# Side-chain replacements in a minibinder against DegV

The site on the bacterial fatty acid-binding protein DegV posed a mixed chemical problem: its exposed hydrophobic side chains, which favor burial, lay among charged groups, which need water or a polar partner. A 70-residue helical minibinder was varied against this surface, with each round starting from the best design so far. No experimental data underlie the structures or binding outcomes described here; all were computed.

Target sequence: MSKIAIVSDSACDLPSYIVEKYDIKILPLRVIYENAEYRDGIDIQPQEVYDRLEEEIPKTSLPEPVEVIELFDKLVGEGYTDVVCIALSAKLSGTYNLMQLIANDYDQQKLNIKVVDSKTLSMILGFIVLEAAMKVKDSGTIDEVLSTISIIRNKIQGCYVLKTLKFLKKGGRIGKVEGTVGELLDIKPIIGIDDEGAYYTIHKARGRKKSIQKIKDLIEDHFKGKLINISIIHGGAEEEATSLLEYVKKLYNINQCFITQISPALGVHTGPGLIGYTAYEV

Starting binder sequence: MSVFIRLLLEFWEFRNDKEKREYILEEYEKEYEKVEKESKKSGDPEYYEKVLKKADSVYELMLFIAGDSI

Folding the sequences together gives this model.
């Protein structure tokens, strides 16, 4: 009898109650300070990262390789026959490559392991993982799970704005994001993820208020008149996220919605003040 | 477990110790050369290709770990 596990990394940003409800397995990324190292979302939470950023900007890294092996061993011991791993973009992290390497070395007679480079992150990845897990809960086959991942990835839209590009630059994840002319102009890029899984600039706007208005315009451009699933994503900006969700609720037919805080590891690169959305048509 | 996966695990464990990282890379190179030597004597090029592809993937991950920026 087939028993399928869904595995992702902590950059999927799924709320803990969703992870528990759908029995999703999460491999934590690492947050690395000079004198301490933490498992993302386990040993450190977003507020601690934001509180410390002015003092020390930490680094981030892929999950501990032995934890991947131990997870697969545990899944075998719990009677799982199949695993689908869904990793954040290989352009942003070695996590996909690590999962794939270990999966290829693992005893194929014990566990049938599929590894997917989502080419996304945050709740874009989170919705893909959630939909895969819901398919498993509805007794879907592994092929149906893989098909679901592909379908959702092709439908999903999202973007966000940061208060500063400083941390994205220092972390080496700036991708194709165009620098501003100067910080005195207060020009903010609206950032998305391209088809290859790298950050890029969708639009530019002057100031925070106009940046959020551009996000609202992009939601309308993609989803006017449609039934959607949506998450409002933030980093330490819950009030703004709540207001944005209230705005969306008044204008759109919503099947499922969330307000999500980005994970500490992503917050290292975005800094506090991130706000954005992820959505797809049902 | 492959010797190259074991070296990856050791590289992670000692990633903050520059001397131990260099030692592990030396062992990696020795194992890589050993596989290449065996491959030249072998009538099984498919096996050789699989082992070296795994070794190459391990090396790339070691670079990610050492680079701090991934």
């Amino acid at each position: 009898m087939s028993k399928i596990a869904i595995v992702s990394d902590s950059a999927c940003d799924l709320p803990s109650y969703i992870v528990e409800k759908y029995d999703i397995k999460i491999l934590p990324l690492r947050v690395i300070y000079e004198n301490a190292e933490y498992r993302d979302g386990i040993d450190i939470q977003p507020q601690e990262v934001y509180d410390r950023l002015e003092e020390e900007i930490p680094k981030t890294s892929l999950p501990e390789p032995v934890e991947v092996i131990e997870l697969f061993d545990k899944l075998v011991g719990e009677g799982y026959t199949d695993v689908v791993c869904i990793a954040l973009s290989a352009k942003l992290s070695g996590t996909y490559n690590l999962m794939q390497l270990i999966a290829n070395d693992y005893d194929q007679q014990k566990l049938n392991i599929k590894v997917v480079d989502s080419k996304t992150l945050s709740m874009i990845l989170g919705f893909i993982v959630l939909e895969a897990a819901m398919k498993v809960k509805d007794s879907g086959t592994i092929d149906e799970v893989l098909s679901t991942i592909s379908i959702i990835r092709n439908k999903i839209q999202g973007c966000y704005v940061l208060k500063t590009l400083k941390f994205l630059k220092k972390g080496g994840r700036i991708g194709k994001v165009e620098g501003t002319v100067g910080e005195l102009l207060d020009i903010k890029p609206i950032i998305g993820i391209d088809d290859e899984g790298a950050y890029y600039t969708i639009h530019k706007a002057r100031g925070r208020k106009k940046s959020i208005q551009k996000i609202k315009d992009l939601i309308e451009d993609h989803f006017k008149g449609k039934l959607i699933n949506i998450s409002i994503i933030h980093g330490g900006a819950e009030e703004e996220a709540t207001s944005l969700l209230e705005y969306v609720k008044k204008l759109y037919n919503i099947n499922q919605c969330f307000i999500t805080q980005i994970s500490p590891a992503l917050g290292v690169h975005t800094g506090p003040g991130l706000i954005g959305y992820t959505a797809y048509e049902v | 477990m492959s010797v190259f996966i074991r070296l990856l695990l050791e590289f992670w464990e000692f990633r903050n110790d520059k001397e131990k990282r260099e030692y592990i890379l030396e062992e990696y190179e020795k194992e890589y050369e050993k596989v290449e030597k065996e491959s030249k004597k072998s009538g099984d090029p498919e096996y050789y290709e699989k082992v070296l592809k795994k070794a190459d993937s391990v090396y790339e991950l070691m670079l990610f770990i050492a680079g701090d920026s991934i």

In the starting model, the binder's first helix lay against target Pro65, Val66 and Ile69, and its third helix against target Leu62, Leu98 and Leu101. Salt bridges reached target Glu37, Lys59 and Asp105. All replacements below were in the binder.

## Round 1: Glu22Asp, Lys37Arg, Lys54Leu, Val58Ala

In the third helix, Lys54 formed a salt bridge with target Asp105 and Val58 rested on target Leu101. Glu22 and Lys37, in the second helix, had no stable target contact. Adding these replacements was predicted to make binding no different, and they were not kept.

Leu54 lay against target Leu101 and Asp105, Ala58 only grazed Leu101, and the backbone of binder Ser2 gained a hydrogen bond to Asp105. These gains may have offset the lost salt bridge.

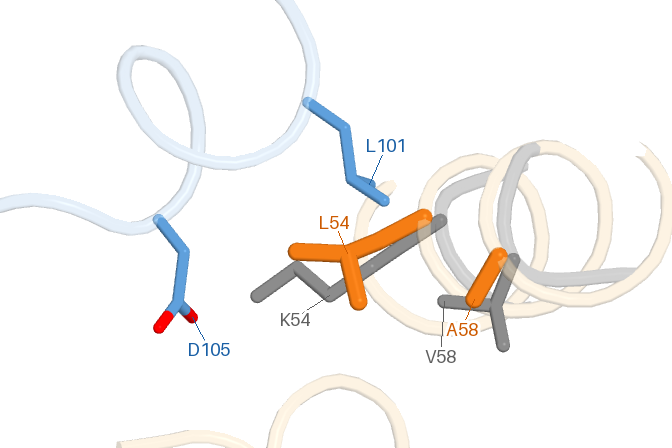
Lys54Leu and Val58Ala near target Leu101 and Asp105, with old side chains gray, new ones orange and target residues blue. These views use one predicted model apiece and draw its polar contacts as dashes; the text counts only contacts that most of the models share.

## Round 2: Ile5Val, Lys41Glu, Lys54Leu, Ile70Asp

Ile5, in the first helix, touched target Leu101 and Asp105, and Lys54 paired with Asp105. The backbone of terminal Ile70 hydrogen-bonded to target Arg173, while Lys41 made no lasting contact. In this binder, the replacements left predicted binding about the same and were dropped.

Val5 retained only target Asp105, Leu54 met Leu101, and Asp70 brushed Lys59. Binder Ser2 again bonded to Asp105, and the Lys54 salt bridge again appeared dispensable.

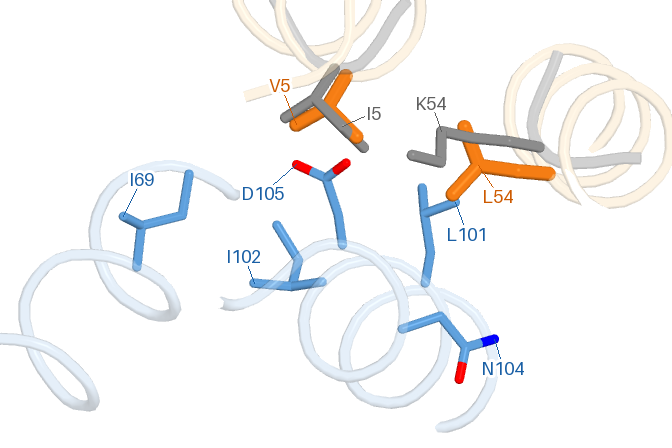
Ile5Val and Lys54Leu beside target Leu101, Ile102 and Asp105.

## Round 3: Ser2Tyr, Ser57Tyr, Leu61Met, Asp68Ala

Ser2 and Ser57 lightly touched target Asp105 and Leu101, respectively. Leu61 sat against target Asn97, Leu98 and Leu101, and Asp68 paired with target Lys59. After these replacements, the binder showed a large predicted loss in affinity relative to the best design so far.

The variant could not be placed reliably on the target. The tyrosines may have crowded the interface, but no cause was isolated.

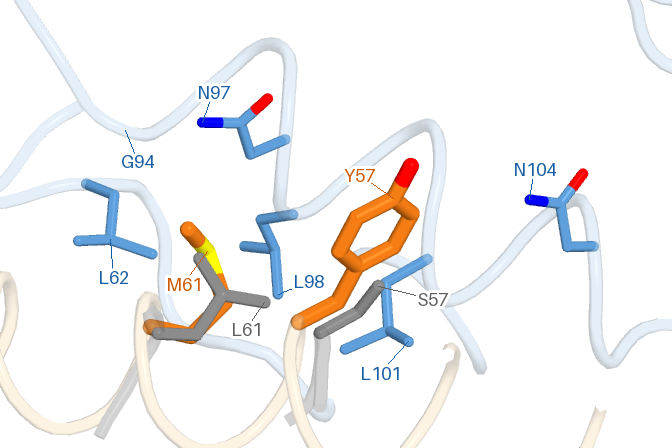
Leu61Met and Ser57Tyr with target Asn97, Leu98 and Leu101.

## Round 4: Ser2Val, Ser69Gly

These serines, near opposite ends of the binder, grazed target Asp105 and Gly171, respectively. The computed verdict was an impaired binder.

Neither new residue held a target contact. Such faint interactions explained little, although valine lacked a hydroxyl to offer Asp105 and glycine may have loosened the tail.

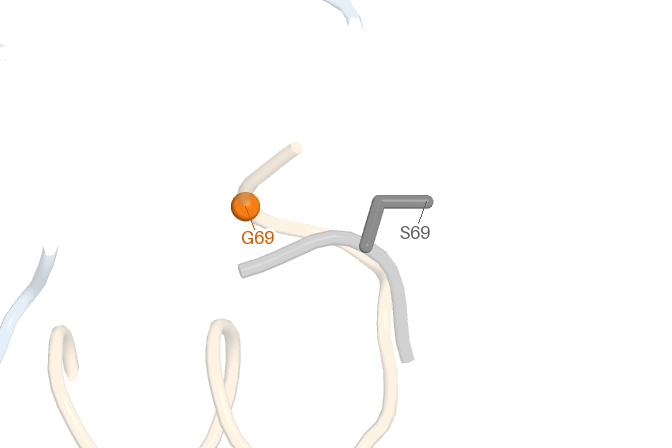
Ser69Gly, with the old binder laid onto the new pose and no target residue near enough to draw.

## Round 5: Glu27Lys, Phe64Val

Phe64, in the third helix, rested on target Leu62, whereas Glu27, in the second, had no stable target contact. Adding this pair was predicted to make binding much tighter, and the variant became the best design so far.

Val64 still met target Leu62, and binder Ile70 now lay against target Arg173. A compact hydrophobic side chain may have let the helix seat better. Lys27 made no steady contact, but an indirect effect of the charge reversal could not be excluded.

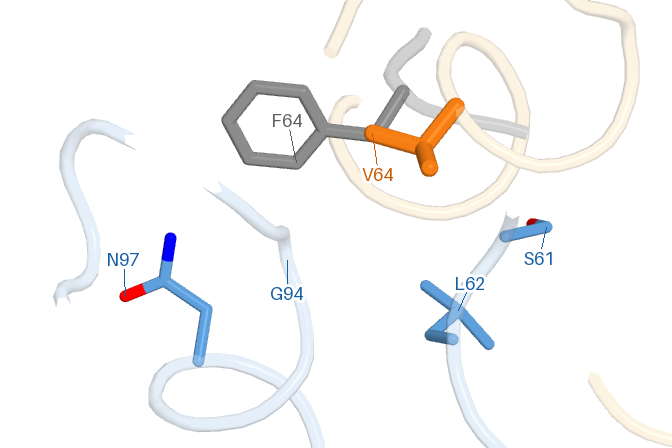
Phe64Val near target Ser61, Leu62, Gly94 and Asn97.

## Round 6: Ile5Val, Val58Ala, Gly67Ala, Asp68Val

Ile5 and Val58 both contacted target Leu101, with Ile5 also reaching Asp105. At the end of the third helix, Gly67 grazed target Lys59, and Asp68 no longer held a steady contact. In this binder, the replacements boosted predicted binding, and all were carried forward.

Val68 settled against target Ile32 and Lys59, and Ala67 made a backbone hydrogen bond to Lys59. Val5 kept its partners, Ala58 scarcely reached Leu101, and binder Ile70 lost its packing against target Arg173. Ile5Val and Val58Ala had appeared in neutral rounds, which pointed to the other pair without proving it. Alanine plausibly steadied the helix, while valine suited Ile32 and the hydrocarbon stem of Lys59.

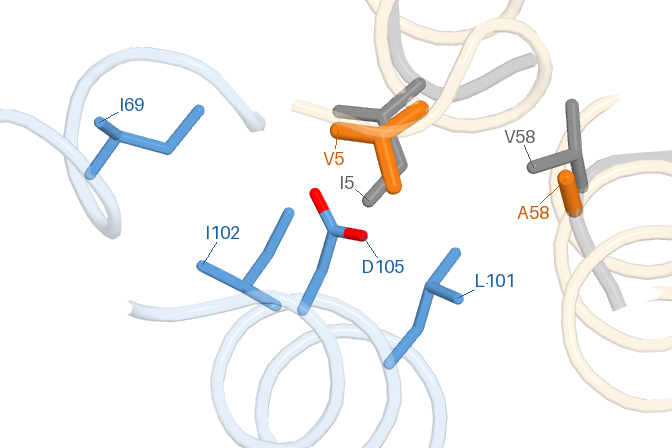
Ile5Val and Val58Ala beside target Leu101, Ile102 and Asp105.

## Round 7: Val5Asn, Arg15His, Lys54Arg, Val68Arg

Val5 and Lys54 contacted target Leu101 and Asp105, and Val68 covered target Ile32 and Lys59. Loop residue Arg15 paired with target Glu37, close to the like charge of Arg30. After these replacements, predicted affinity fell far below that of the best design so far.

No dependable bound arrangement emerged. Possible causes included a polar amide beside target Leu101, repulsion between Arg68 and target Lys59, and loss of the Glu37 pairing.

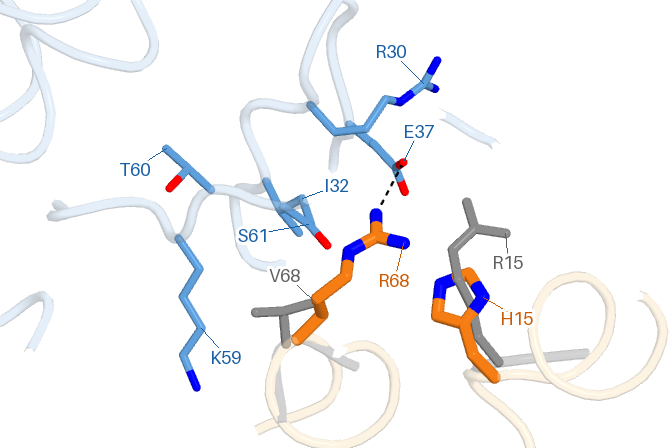
Val68Arg and Arg15His with target Arg30, Ile32, Glu37 and Lys59.

## Round 8: Met1Val, Ala58Ser

Met1 brushed target Ile69 and Asp105, and Ala58 just reached target Leu101. The computed verdict was a severely impaired binder.

Its position on the target was uncertain. A hydroxyl might have been poorly accommodated beside Leu101 or weakened the helix, but the slight original contacts did not explain so large an effect.

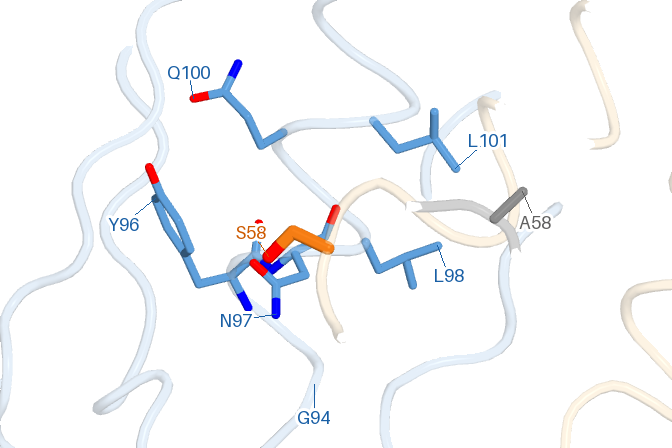
Ala58Ser near target Asn97, Leu98 and Leu101, with the variant laid onto the earlier design's pose.

## Round 9: Lys54Leu, Ala58Gln, Ile65Pro, Ala67Val

All these positions lay in the third helix. Lys54 contacted target Leu101, Asn104 and Asp105, Ala58 and Ile65 grazed target Leu101 and Leu62, respectively, and Ala67 hydrogen-bonded to target Lys59. Adding the replacements was predicted to make binding much weaker.

No credible complex was obtained. Lys54Leu had been tolerated earlier, so likelier causes were proline, which interrupts helical hydrogen bonding, or another polar residue at position 58.

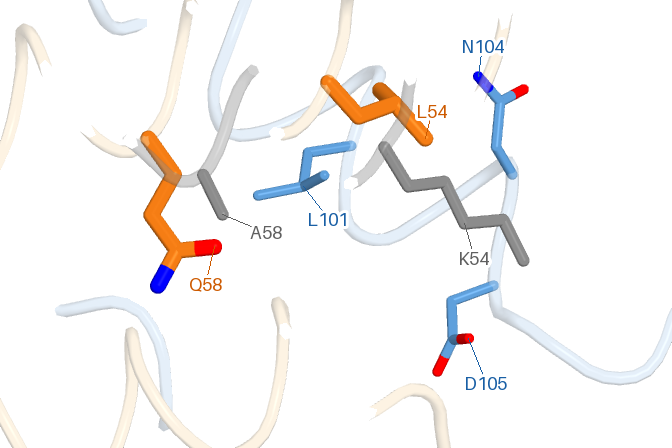
Lys54Leu and Ala58Gln near target Leu101, Asn104 and Asp105.

## Round 10: Leu8Ile, Arg15Gln, Val64Glu, Ala67Gln

Leu8 lightly touched target Leu98 and Leu101. Arg15 paired with target Glu37, Val64 rested on target Leu62, and Ala67 bonded to target Lys59. In this binder, the replacements sharply reduced predicted binding.

The Glu37 salt bridge and Lys59 hydrogen bond disappeared, as did the packing of binder Lys54 on target Asp105. Glu64 stayed against Leu62 and hydrogen-bonded to the backbone of target Gly94. Ile8 met target Pro65, and binder Ser2 and Leu61 gained contacts with Asp105 and Leu62, respectively. These additions apparently could not repay the losses and the cost of drawing a carboxylate out of water.

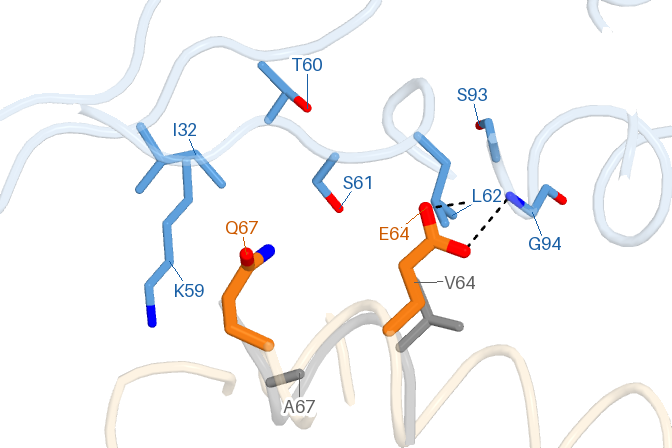
Val64Glu and Ala67Gln with target Lys59, Leu62 and Gly94.

## Round 11: Leu9Ile, Glu13Asn

In the first helix, Leu9 covered target Pro65, Val66 and Ile69, while Glu13 had no stable partner on the target. After these replacements, the binder showed approximate parity in predicted affinity with the best design so far, which was retained.

Ile9 only skimmed target Pro65 and Ile69, and Asn13 grazed target Glu64. Binder Leu8 now lay against Pro65, perhaps compensating.

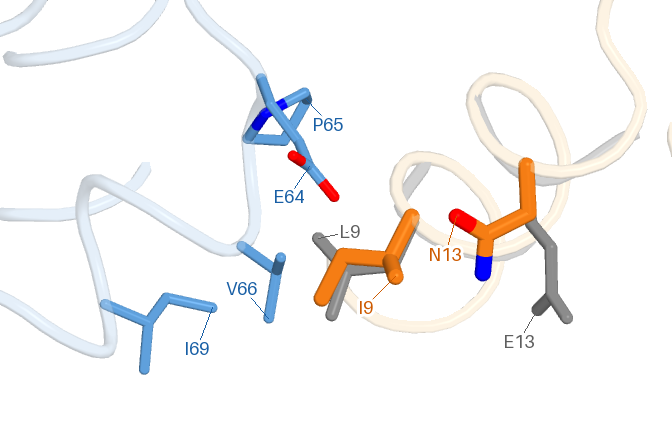
Leu9Ile and Glu13Asn beside target Glu64, Pro65, Val66 and Ile69.

## Round 12: Ile24Val, Ser57Gly

Ser57 rested against target Leu101, and Ile24, in the second helix, made no lasting target contact. The computed verdict was a roughly equivalent binder, which was not adopted.

Gly57 hardly reached Leu101, and binder Leu61 lost contact with target Gly94. New hydrogen bonds from binder Ser2 to target Asp105 and from binder Asn16 to target Glu37 may have balanced this.

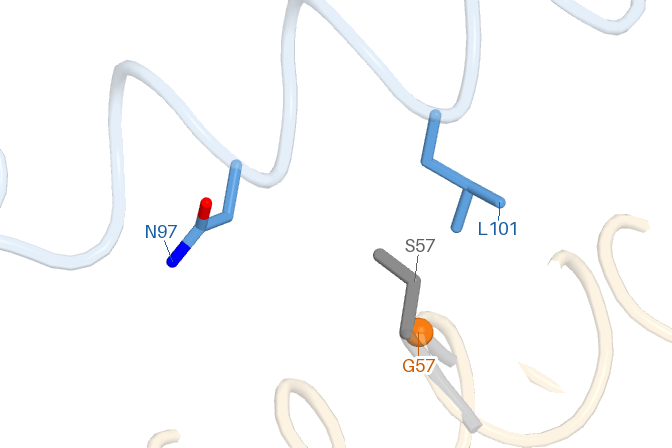
Ser57Gly near target Asn97 and Leu101.

## Round 13: Tyr28Trp, Glu60Gly

Neither Tyr28, in the second helix, nor Glu60, in the third, steadily contacted the target. Adding these replacements was expected to make little difference to binding, and they were set aside.

Both positions stayed out of contact, which probably explained their tolerance, although binder Leu8 gained packing against target Pro65.

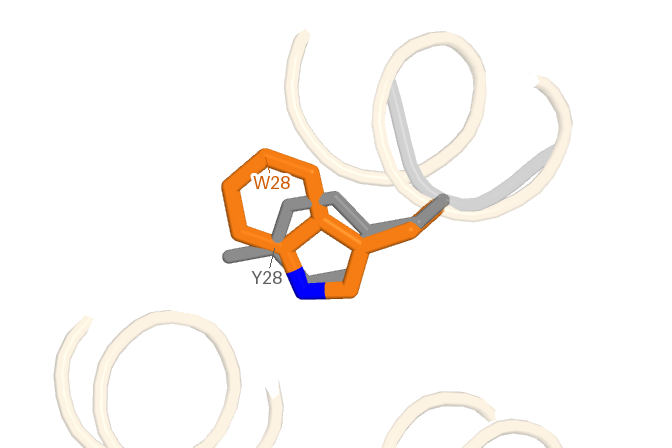
Tyr28Trp, with no target residue close enough to draw.

## Round 14: Trp12Tyr, Val68Phe

Trp12, in the first helix, spanned target Arg30, Glu64 and Pro65, and Val68 lay on target Ile32 and Lys59. In this binder, the pair reduced predicted binding.

Tyr12 hydrogen-bonded to target Glu37 but lost Arg30, while Phe68 exchanged target Ile32 for Ser61. Binder Ser2 gained a hydrogen bond to target Asp105, and binder Leu61 lost target Gly94. The new polar bonds seemingly did not make up for the lost packing, though neither replacement was tested alone.

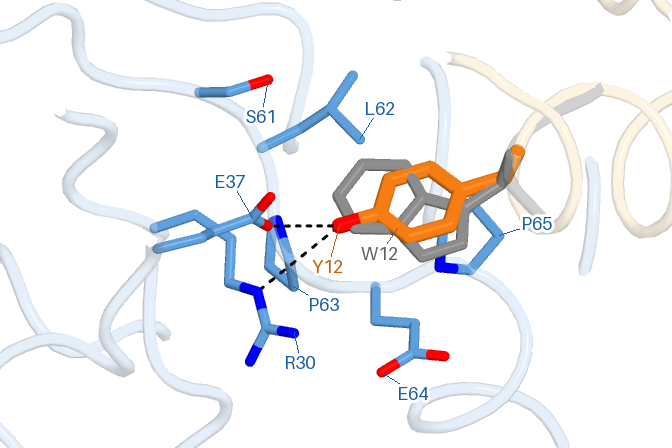
Trp12Tyr near target Arg30, Glu37, Glu64 and Pro65.

## The final design

The best design overall came from round 6 and carried Ile5Val, Glu27Lys, Val58Ala, Phe64Val, Gly67Ala and Asp68Val. It was predicted to bind far better than the starting design, with a confidently modelled interface.

Final binder sequence: MSVFVRLLLEFWEFRNDKEKREYILEKYEKEYEKVEKESKKSGDPEYYEKVLKKADSAYELMLVIAAVSI

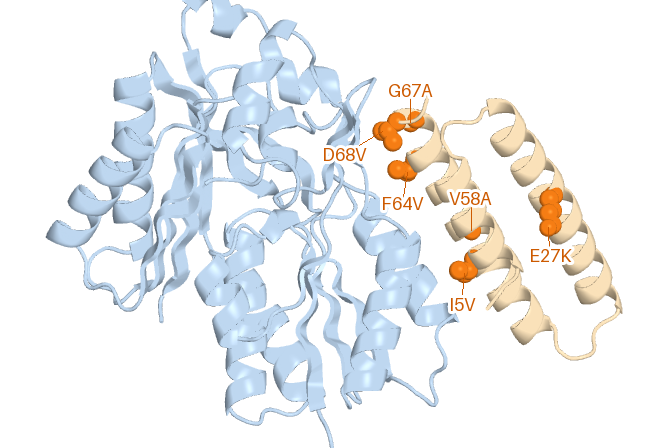
The final complex, with the target pale blue, the binder pale orange and side chains that differ from the start as orange spheres.

## What the predictions favored

The predictions favored compact nonpolar side chains along the binder's third helix: Val64 on target Leu62, Val68 on target Ile32 and Lys59, and Ala67 with its backbone bond to Lys59. Around target Leu101, the interface rested on binder Leu61 and Val5, with small residues at 57 and 58. Aliphatic Leu9 covered the target's Pro65 patch, the broad ring of Trp12 reached target Arg30, and Arg15 supplied a positive partner for target Glu37. Binder position 54 accepted lysine or leucine in the earlier rounds.

The predictions disfavored variants with polar residues at binder positions 5 or 58, glutamate at 64, arginine or phenylalanine at 68, proline within the third helix, or no arginine at 15. Because replacements always came in groups, each of these preferences remained an inference.